Designing a minibinder for a polymer-forming cytoskeletal protein

The binder covers two strands and their neighbouring loops near the C-terminus of a polymer-forming cytoskeletal protein from Planctomycetia. This surface offers an exposed backbone edge, a hydrophobic patch and several charged side chains. The 74-residue starting binder pairs its first strand with that edge and lays its third helix over the patch.

Target sequence: MVLTCPRCYQRVRVEDVVVDQELYTPRIETCGRVVIRRRGRVVADTVRAAMGVEVLGKMEARSVAAPNVYIGPGAAWTGDCSAHRIVVETGANIFGGRFRIEPAEQAGGG

Starting binder: SPTFRLEFDADVLRGKFEVSPEAAAEIERRGGRRFRRMFREMRRRLASGRRRLSPEEFQDAFLFLLRLKNELQQ

The predicted pose of the binder on its target:
């Protein structure tokens, strides 16, 4: 289901995006969460999830933005990350990316 | 397997860093004198997990510990 987001006026998914196999797409954008299960793999340019990102499998993206990011045990991560809160579990594998963890009210002031 | 877990929340400017004795000992063995000093200070600074950090302290701590986690896993 795709609706216009009332905050950014873009047409986005409202449902969670659950990935349990390979998903090749230039863009994942949802008002919900993005969840990459253990056997899941995302290859994308941009990932934006208004409710958060949880990675148990493989995230391969240019940039990922979400308020909360969870990188679980055994997960593989490549990509720039923008979040307000992050958890990196023991055994998570970060292969690349710049991480910027900033408060929610930061963007308005520049 | 050694524990090295990070939990950082910028909305409250607090960081939690969990490290097992085995992981800490490995970091102490691998690091040079300056690196060991920085690591010990970071453990002390984040020991309670309740200390509110300045925004600069928060970013520096997260990036330092993330880099350290990656090095430990190599």

All structures and outcomes here are computed, not measured, so real binding may differ. Below, residues numbered up to 74 are the binder's, and higher numbers are the target's.

1. Problem: This design puts histidine in place of Phe4, phenylalanine in place of Leu6 and leucine in place of Ala10. The original residues make backbone hydrogen bonds to Thr90, Val88 and His84, respectively. Is it a downgrade from the start? Solution: Yes, a large predicted downgrade. No reliable binding arrangement emerges. Added bulk may crowd the interface, though no single mutation can be blamed.

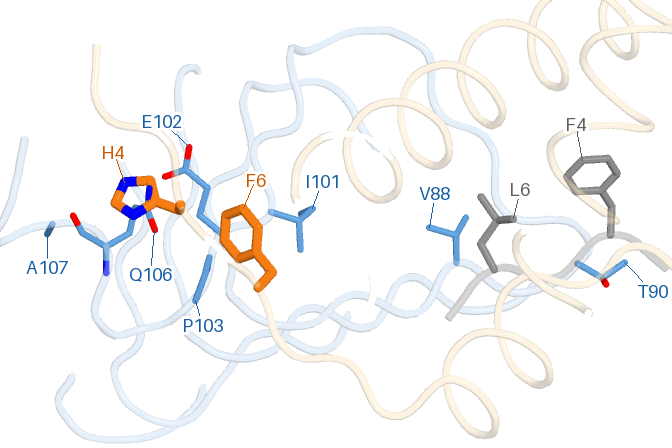
Histidine in place of Phe4 and phenylalanine in place of Leu6, overlaid on the earlier pose near Val88 and Thr90, with old side chains gray, new ones orange and target residues blue. Each close-up shows one of several predicted models, with close polar atoms joined by dashes; the discussion ignores those that don't recur across predictions.

2. Problem: Asp9, on the binder's strand, rests against Arg85. Does serine in place of Asp9 compromise recognition of the target? Solution: Yes, predicted recognition suffers badly. The binder's placement becomes uncertain, perhaps because the positive arginine loses a negative partner.

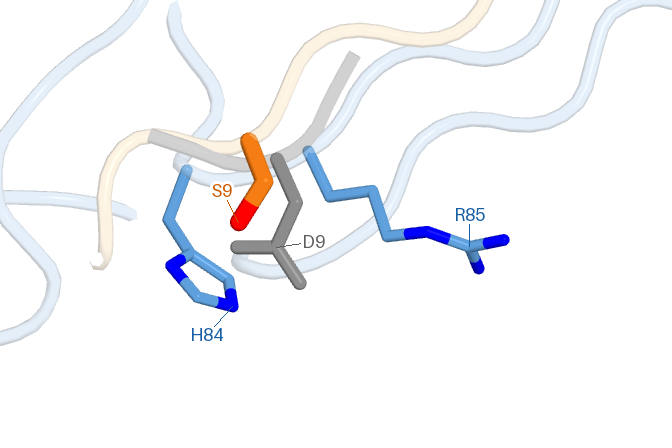
Serine in place of Asp9, beside His84 and Arg85.

3. Problem: Phe4 begins the strand, and its backbone hydrogen-bonds to Thr90. Is methionine in place of Phe4 likely to make the binder stickier? Solution: Yes, it is predicted to be stickier, and this becomes the best design so far. Met4 only grazes Val88, Glu89 and Thr90. However, Thr3 now lies against Thr90 and bonds to the Gly91 backbone, and Gln59 bonds to the Phe99 backbone, while Gln73 releases Asn93. The flexible methionine may help its neighbours settle.

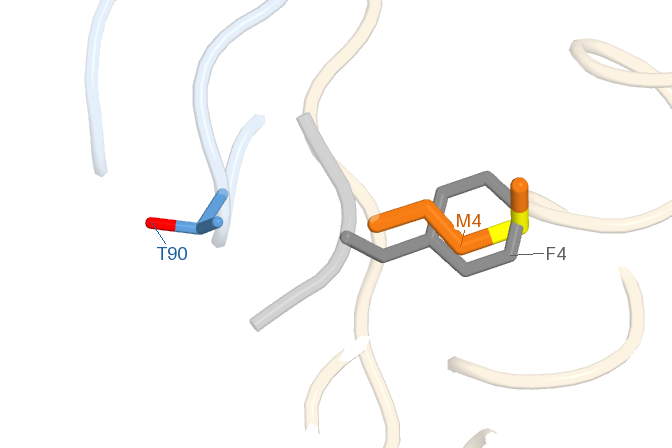
Methionine in place of Phe4, beside Thr90.

4. Problem: Asp11, in the loop after the strand, hydrogen-bonds to the Ala104 backbone. Is asparagine in place of Asp11 a downgrade from the Met4 design? Solution: Yes, a predicted downgrade. Asparagine keeps that bond, but the bonds from Thr3 to Gly91 and Gln59 to Phe99 disappear. Removing the charge may subtly alter how the binder sits.

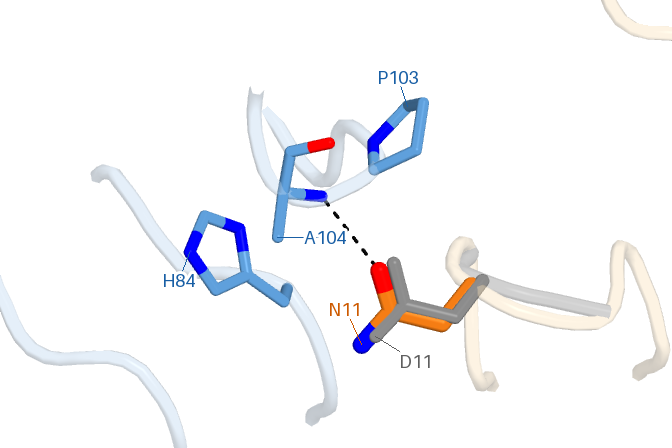
Asparagine in place of Asp11, near His84, Pro103 and Ala104.

5. Problem: Arg5 forms a salt bridge with Glu89, while Leu6 and Phe8 pair with the backbone at Val88 and Ile86. Do asparagine in place of Arg5, isoleucine in place of Leu6 and leucine in place of Phe8 compromise recognition? Solution: Yes, severely, according to the prediction. No convincing complex forms. Lost charge and reshaped hydrophobic side chains could both contribute.

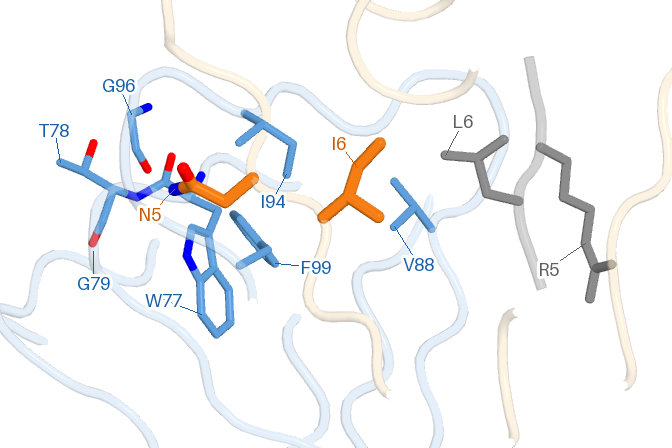
Asparagine in place of Arg5 and isoleucine in place of Leu6, overlaid on the earlier pose with Val88, Ile94 and Phe99.

6. Problem: Glu7 lies mid-strand against Val87. Is valine in place of Glu7 likely to make the binder stickier? Solution: No, it is expected to be much less sticky. Valine still touches Val87, and Thr3 loses its bond to Gly91, which hardly explains so large a drop. Charge may matter, since Glu7 forms a salt bridge with Arg85 in the starting design.

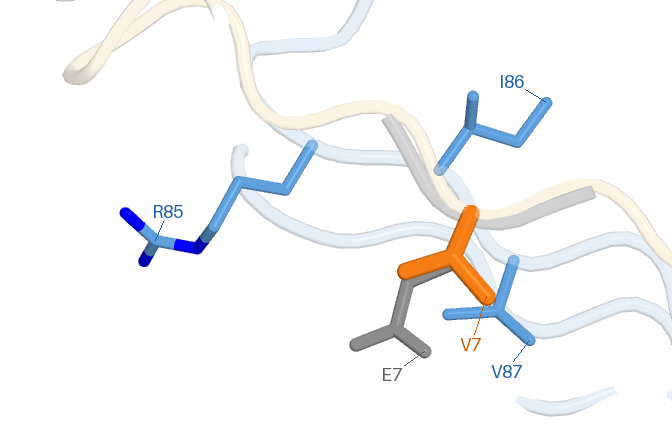
Valine in place of Glu7, alongside Arg85, Ile86 and Val87.

7. Problem: Leu6 pairs with Val88, Glu7 touches Val87, and the helix residue Lys69 contacts Val88 and Ala92 while bonding to the Glu89 backbone. Should alanine in place of Leu6, arginine in place of Glu7 and arginine in place of Lys69 count as a downgrade? Solution: Yes, a steep computed downgrade. The binder finds no clear position. Repulsion between Arg7 and Arg85 is one possible cause.

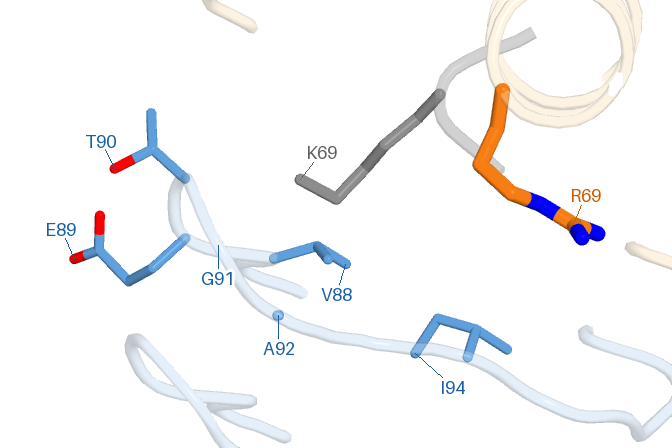
Arginine in place of Lys69, overlaid on the earlier pose near Val88, Glu89 and Ala92.

8. Problem: Arg5, Glu7 and Asp11 contact Glu89, Val87 and Ala104, respectively. Do tyrosine in place of Arg5, leucine in place of Glu7 and isoleucine in place of Asp11 compromise recognition? Solution: Yes, modelled recognition falls sharply. Docking is unreliable, plausibly because uncharged side chains cannot complement Glu89 and Arg85.

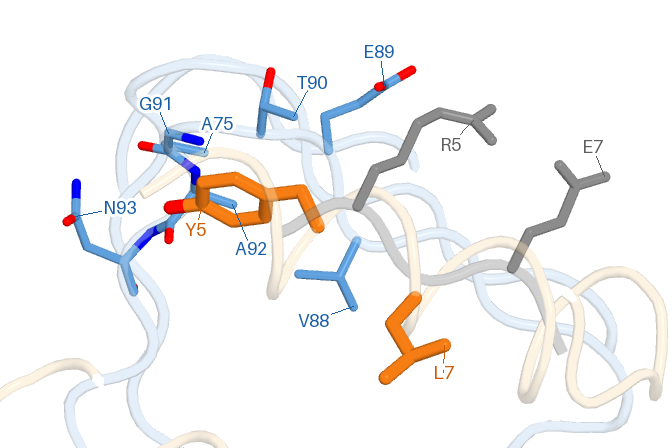
Tyrosine in place of Arg5 and leucine in place of Glu7, overlaid on the earlier pose with Val88, Glu89 and Thr90.

9. Problem: Leu6 shares a backbone hydrogen bond with Val88. Is glutamine in place of Leu6 likely to make the binder stickier? Solution: No, it is predicted to be far less sticky. No dependable complex appears. Glutamine could make the same backbone bond, so leucine's shape and hydrophobicity probably help hold the strand in position.

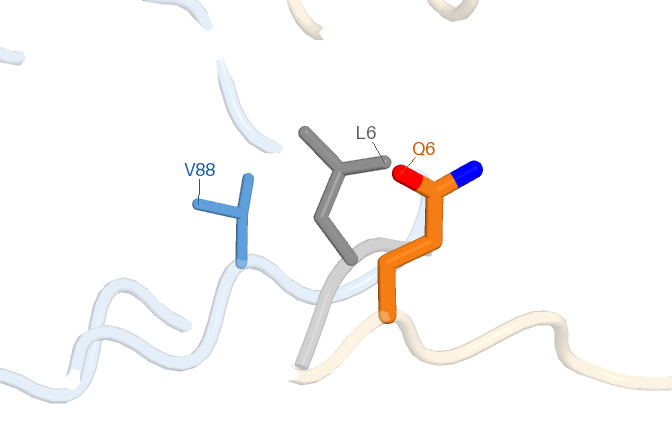
Glutamine in place of Leu6, beside Val88.

10. Problem: Asp9 forms a salt bridge with Arg85, Ala10 nestles against Ile101, Glu102 and Pro103, and Phe62 covers Ile86, Phe99 and Ile101. Are glutamate in place of Asp9, lysine in place of Ala10 and methionine in place of Phe62 together a downgrade? Solution: Yes, a major predicted downgrade. The binding arrangement is unresolved. Lysine may be too large for alanine's niche, but its effect cannot be separated from the others.

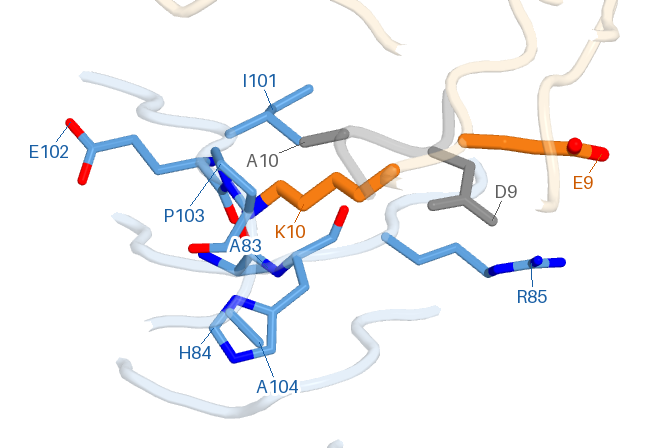
Lysine in place of Ala10 and glutamate in place of Asp9, overlaid on the earlier pose near Arg85, Ile101 and Pro103.

11. Problem: Phe62 reaches from the helix to Ile86, Phe99 and Ile101. Does tyrosine in place of Phe62 compromise recognition? Solution: Yes, computed recognition is greatly compromised. The binder cannot be placed with confidence. Tyrosine adds only a hydroxyl, which is probably costly to bury among hydrophobic side chains.

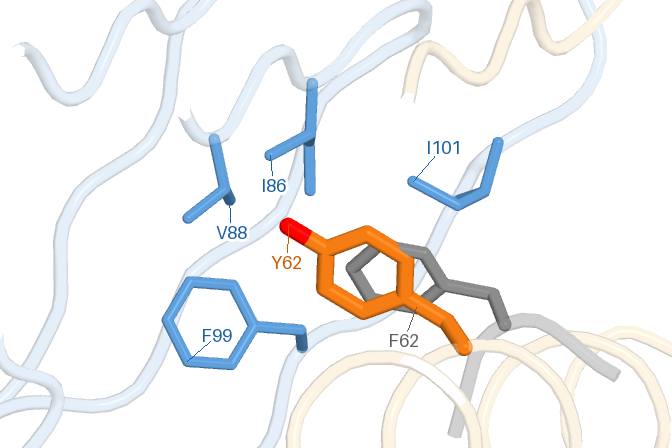
Tyrosine in place of Phe62, among Ile86, Val88, Phe99 and Ile101.

12. Problem: Is tryptophan in place of Phe62, facing those same hydrophobic residues, likely to make the binder stickier? Solution: No, the prediction is for much weaker sticking. No well-defined complex results. The double ring may be too bulky, suggesting a site closely fitted to phenylalanine.

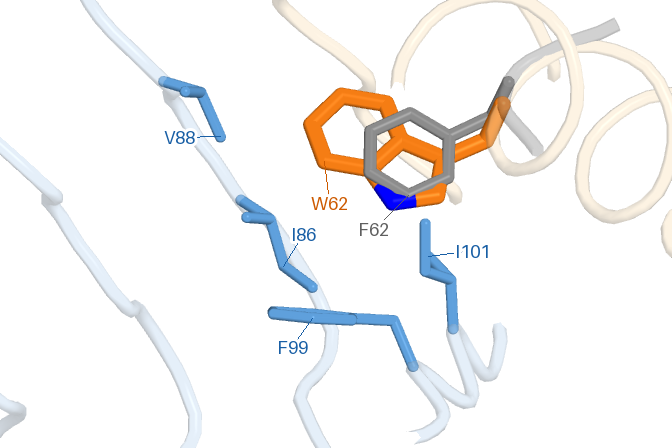
Tryptophan in place of Phe62, among Ile86, Val88, Phe99 and Ile101.

13. Problem: Phe8 pairs with the Ile86 backbone, and Leu63 and Leu66 press on Phe99 from the helix. Do isoleucine in place of Phe8, isoleucine in place of Leu63 and phenylalanine in place of Leu66 amount to a downgrade? Solution: Yes, a large modelled downgrade. The binder's position is left in doubt. All three remain hydrophobic, so shape probably matters at one or more of these positions.

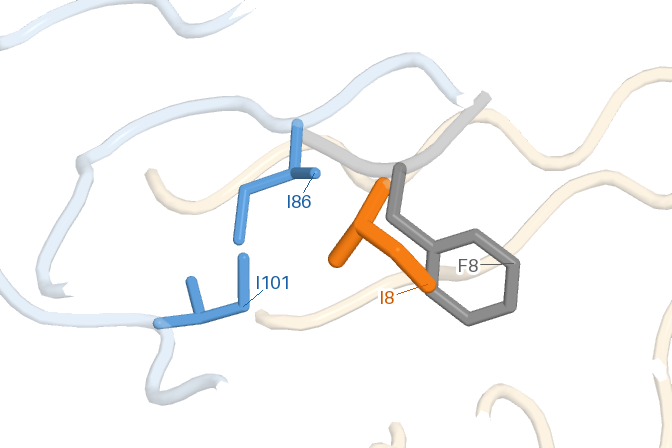
Isoleucine in place of Phe8, near Ile86 and Ile101.

14. Problem: Lys69 lies against Val88 and Ala92 and hydrogen-bonds to the Glu89 backbone. Does valine in place of Lys69 compromise recognition? Solution: Yes, predicted recognition is much poorer. Valine only brushes Val88, the binder shifts, and the bonds from Thr3 to Gly91 and Gln59 to Phe99 break. A short, nonpolar side chain apparently cannot replace lysine's reach and hydrogen bond.

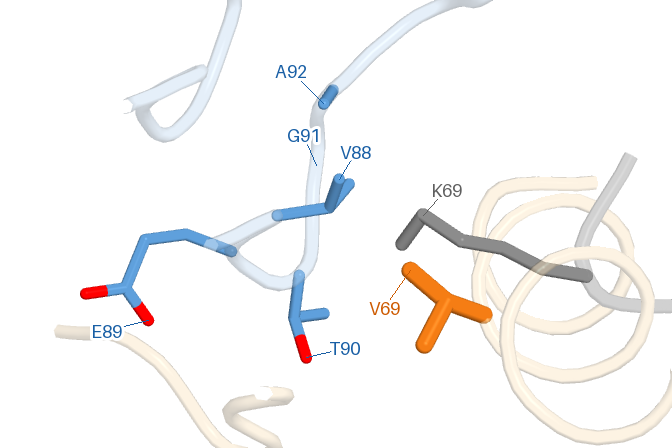
Valine in place of Lys69, near Val88, Glu89 and Ala92.

15. Problem: Glu7 touches Val87, Phe8 pairs with Ile86, and Phe62 sits on the hydrophobic patch. Are alanine in place of Glu7, alanine in place of Phe8 and tyrosine in place of Phe62 likely to make the binder stickier? Solution: No, it is expected to be far less sticky. No trustworthy arrangement emerges. Tyrosine alone has this effect in design 11, so the alanines' contribution is unknown.

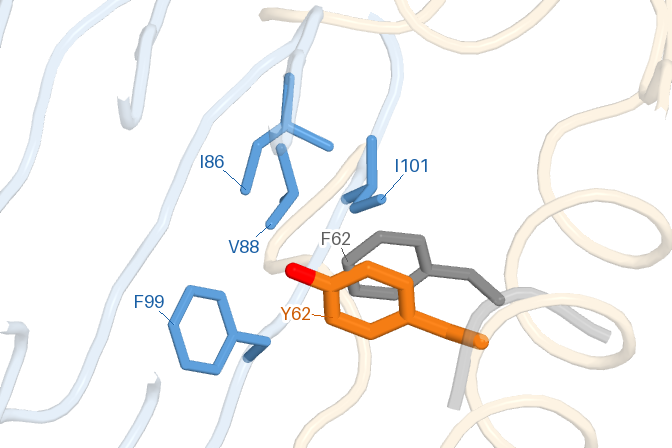
Tyrosine in place of Phe62, overlaid on the earlier pose near Ile86, Phe99 and Ile101.

16. Problem: Asp11, Lys69 and Asn70 hydrogen-bond to the target backbone at Ala104, Glu89 and Ile94, respectively. Should asparagine in place of Asp11, glutamine in place of Lys69 and glutamine in place of Asn70 be considered a downgrade? Solution: No, a predicted upgrade, and all three join Met4 in the best design so far. Asn11 keeps its bond, Gln69 bonds to the backbone at both Val88 and Glu89, and Gln70 does so at Ala92 and Ile94 while resting against Ile94. Gln59 gains contact with Arg100 and Leu66 with Val88, although Thr3 releases Gly91. Since Asn11 alone is unfavorable, the gain probably comes from one or both glutamines, whose long side chains can both donate and accept hydrogen bonds.

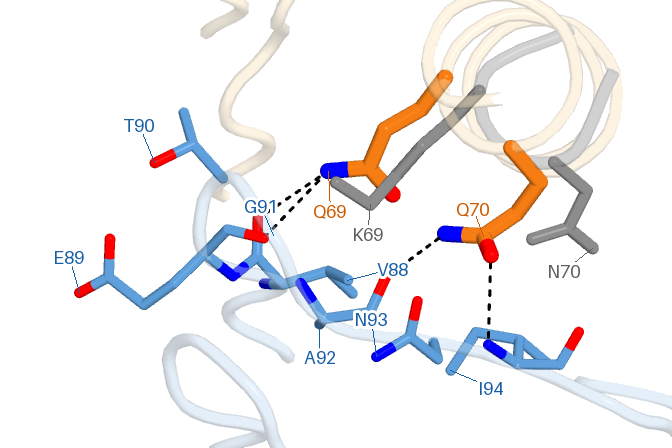
Glutamines in place of Lys69 and Asn70, along the target stretch from Val88 to Ile94.

17. Problem: Asp60, on the third helix, makes no lasting contact with the target. Does serine in place of Asp60 compromise recognition? Solution: Yes, computed recognition drops steeply. Serine has no lasting contact either. Gln59 leaves Arg100, while Met4 gains backbone bonds to Thr90 and Leu6 leans on Val88. These changes do not explain the drop; serine may instead destabilize the helix.

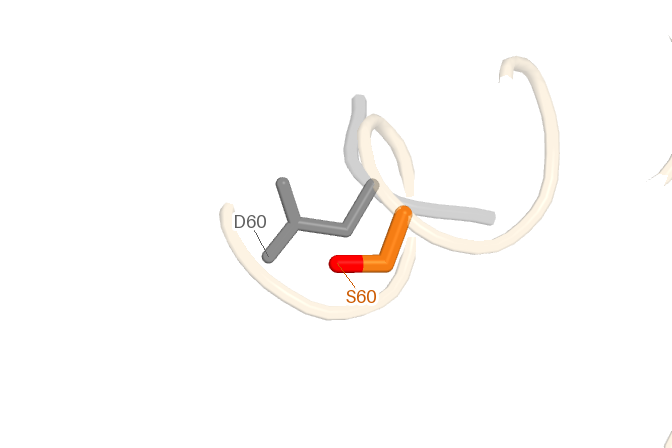
Serine in place of Asp60, with no target residue near enough to show.

18. Problem: Gln73, near the helix's end, touches Gly91 and hydrogen-bonds to the backbone at Gly91 and Ala92. Is asparagine in place of Gln73 likely to make the binder stickier? Solution: No, predicted stickiness is about the same, and Gln73 stays. The shorter amide keeps only the Ala92 bond, suggesting that the Gly91 contacts are dispensable.

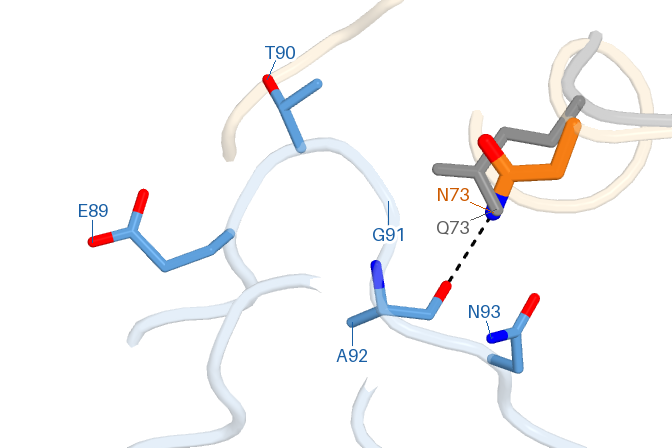
Asparagine in place of Gln73, near Gly91, Ala92 and Asn93.

The best overall is design 16, which is predicted to bind far better than the start. It carries methionine in place of Phe4, asparagine in place of Asp11, and glutamines in place of Lys69 and Asn70.

Final binder: SPTMRLEFDANVLRGKFEVSPEAAAEIERRGGRRFRRMFREMRRRLASGRRRLSPEEFQDAFLFLLRLQQELQQ

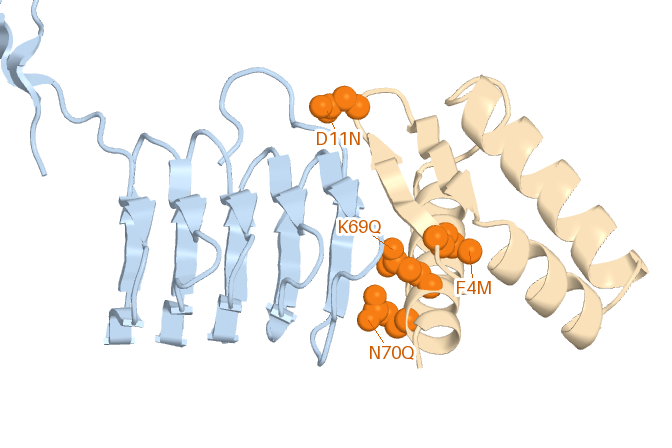
The whole final complex, with the target pale blue, the binder pale orange and side chains that differ from the start as orange spheres.

Against this target, the predictions favor a binder whose backbone at Leu6, Phe8 and Ala10 pairs with Val88, Ile86 and His84. Complementary charges accompany that pairing, with Arg5 facing Glu89, and Glu7 and Asp9 beside Arg85. Methionine is preferred to phenylalanine at position 4, and a small side chain appears to suit position 10.

On the helix, the predictions favor Phe62 against Ile86, Phe99 and Ile101, supported by Leu63 and Leu66. Around this hydrophobic center, glutamines at 59, 69, 70 and 73 hydrogen-bond to exposed target backbone, with asparagine about as good at 73. The predictions argue against removing the strand's charges, making position 6 polar, enlarging the ring at 62 or putting a short hydrophobic residue at 69. They also favor keeping Asp60, even though it has no steady partner on the target.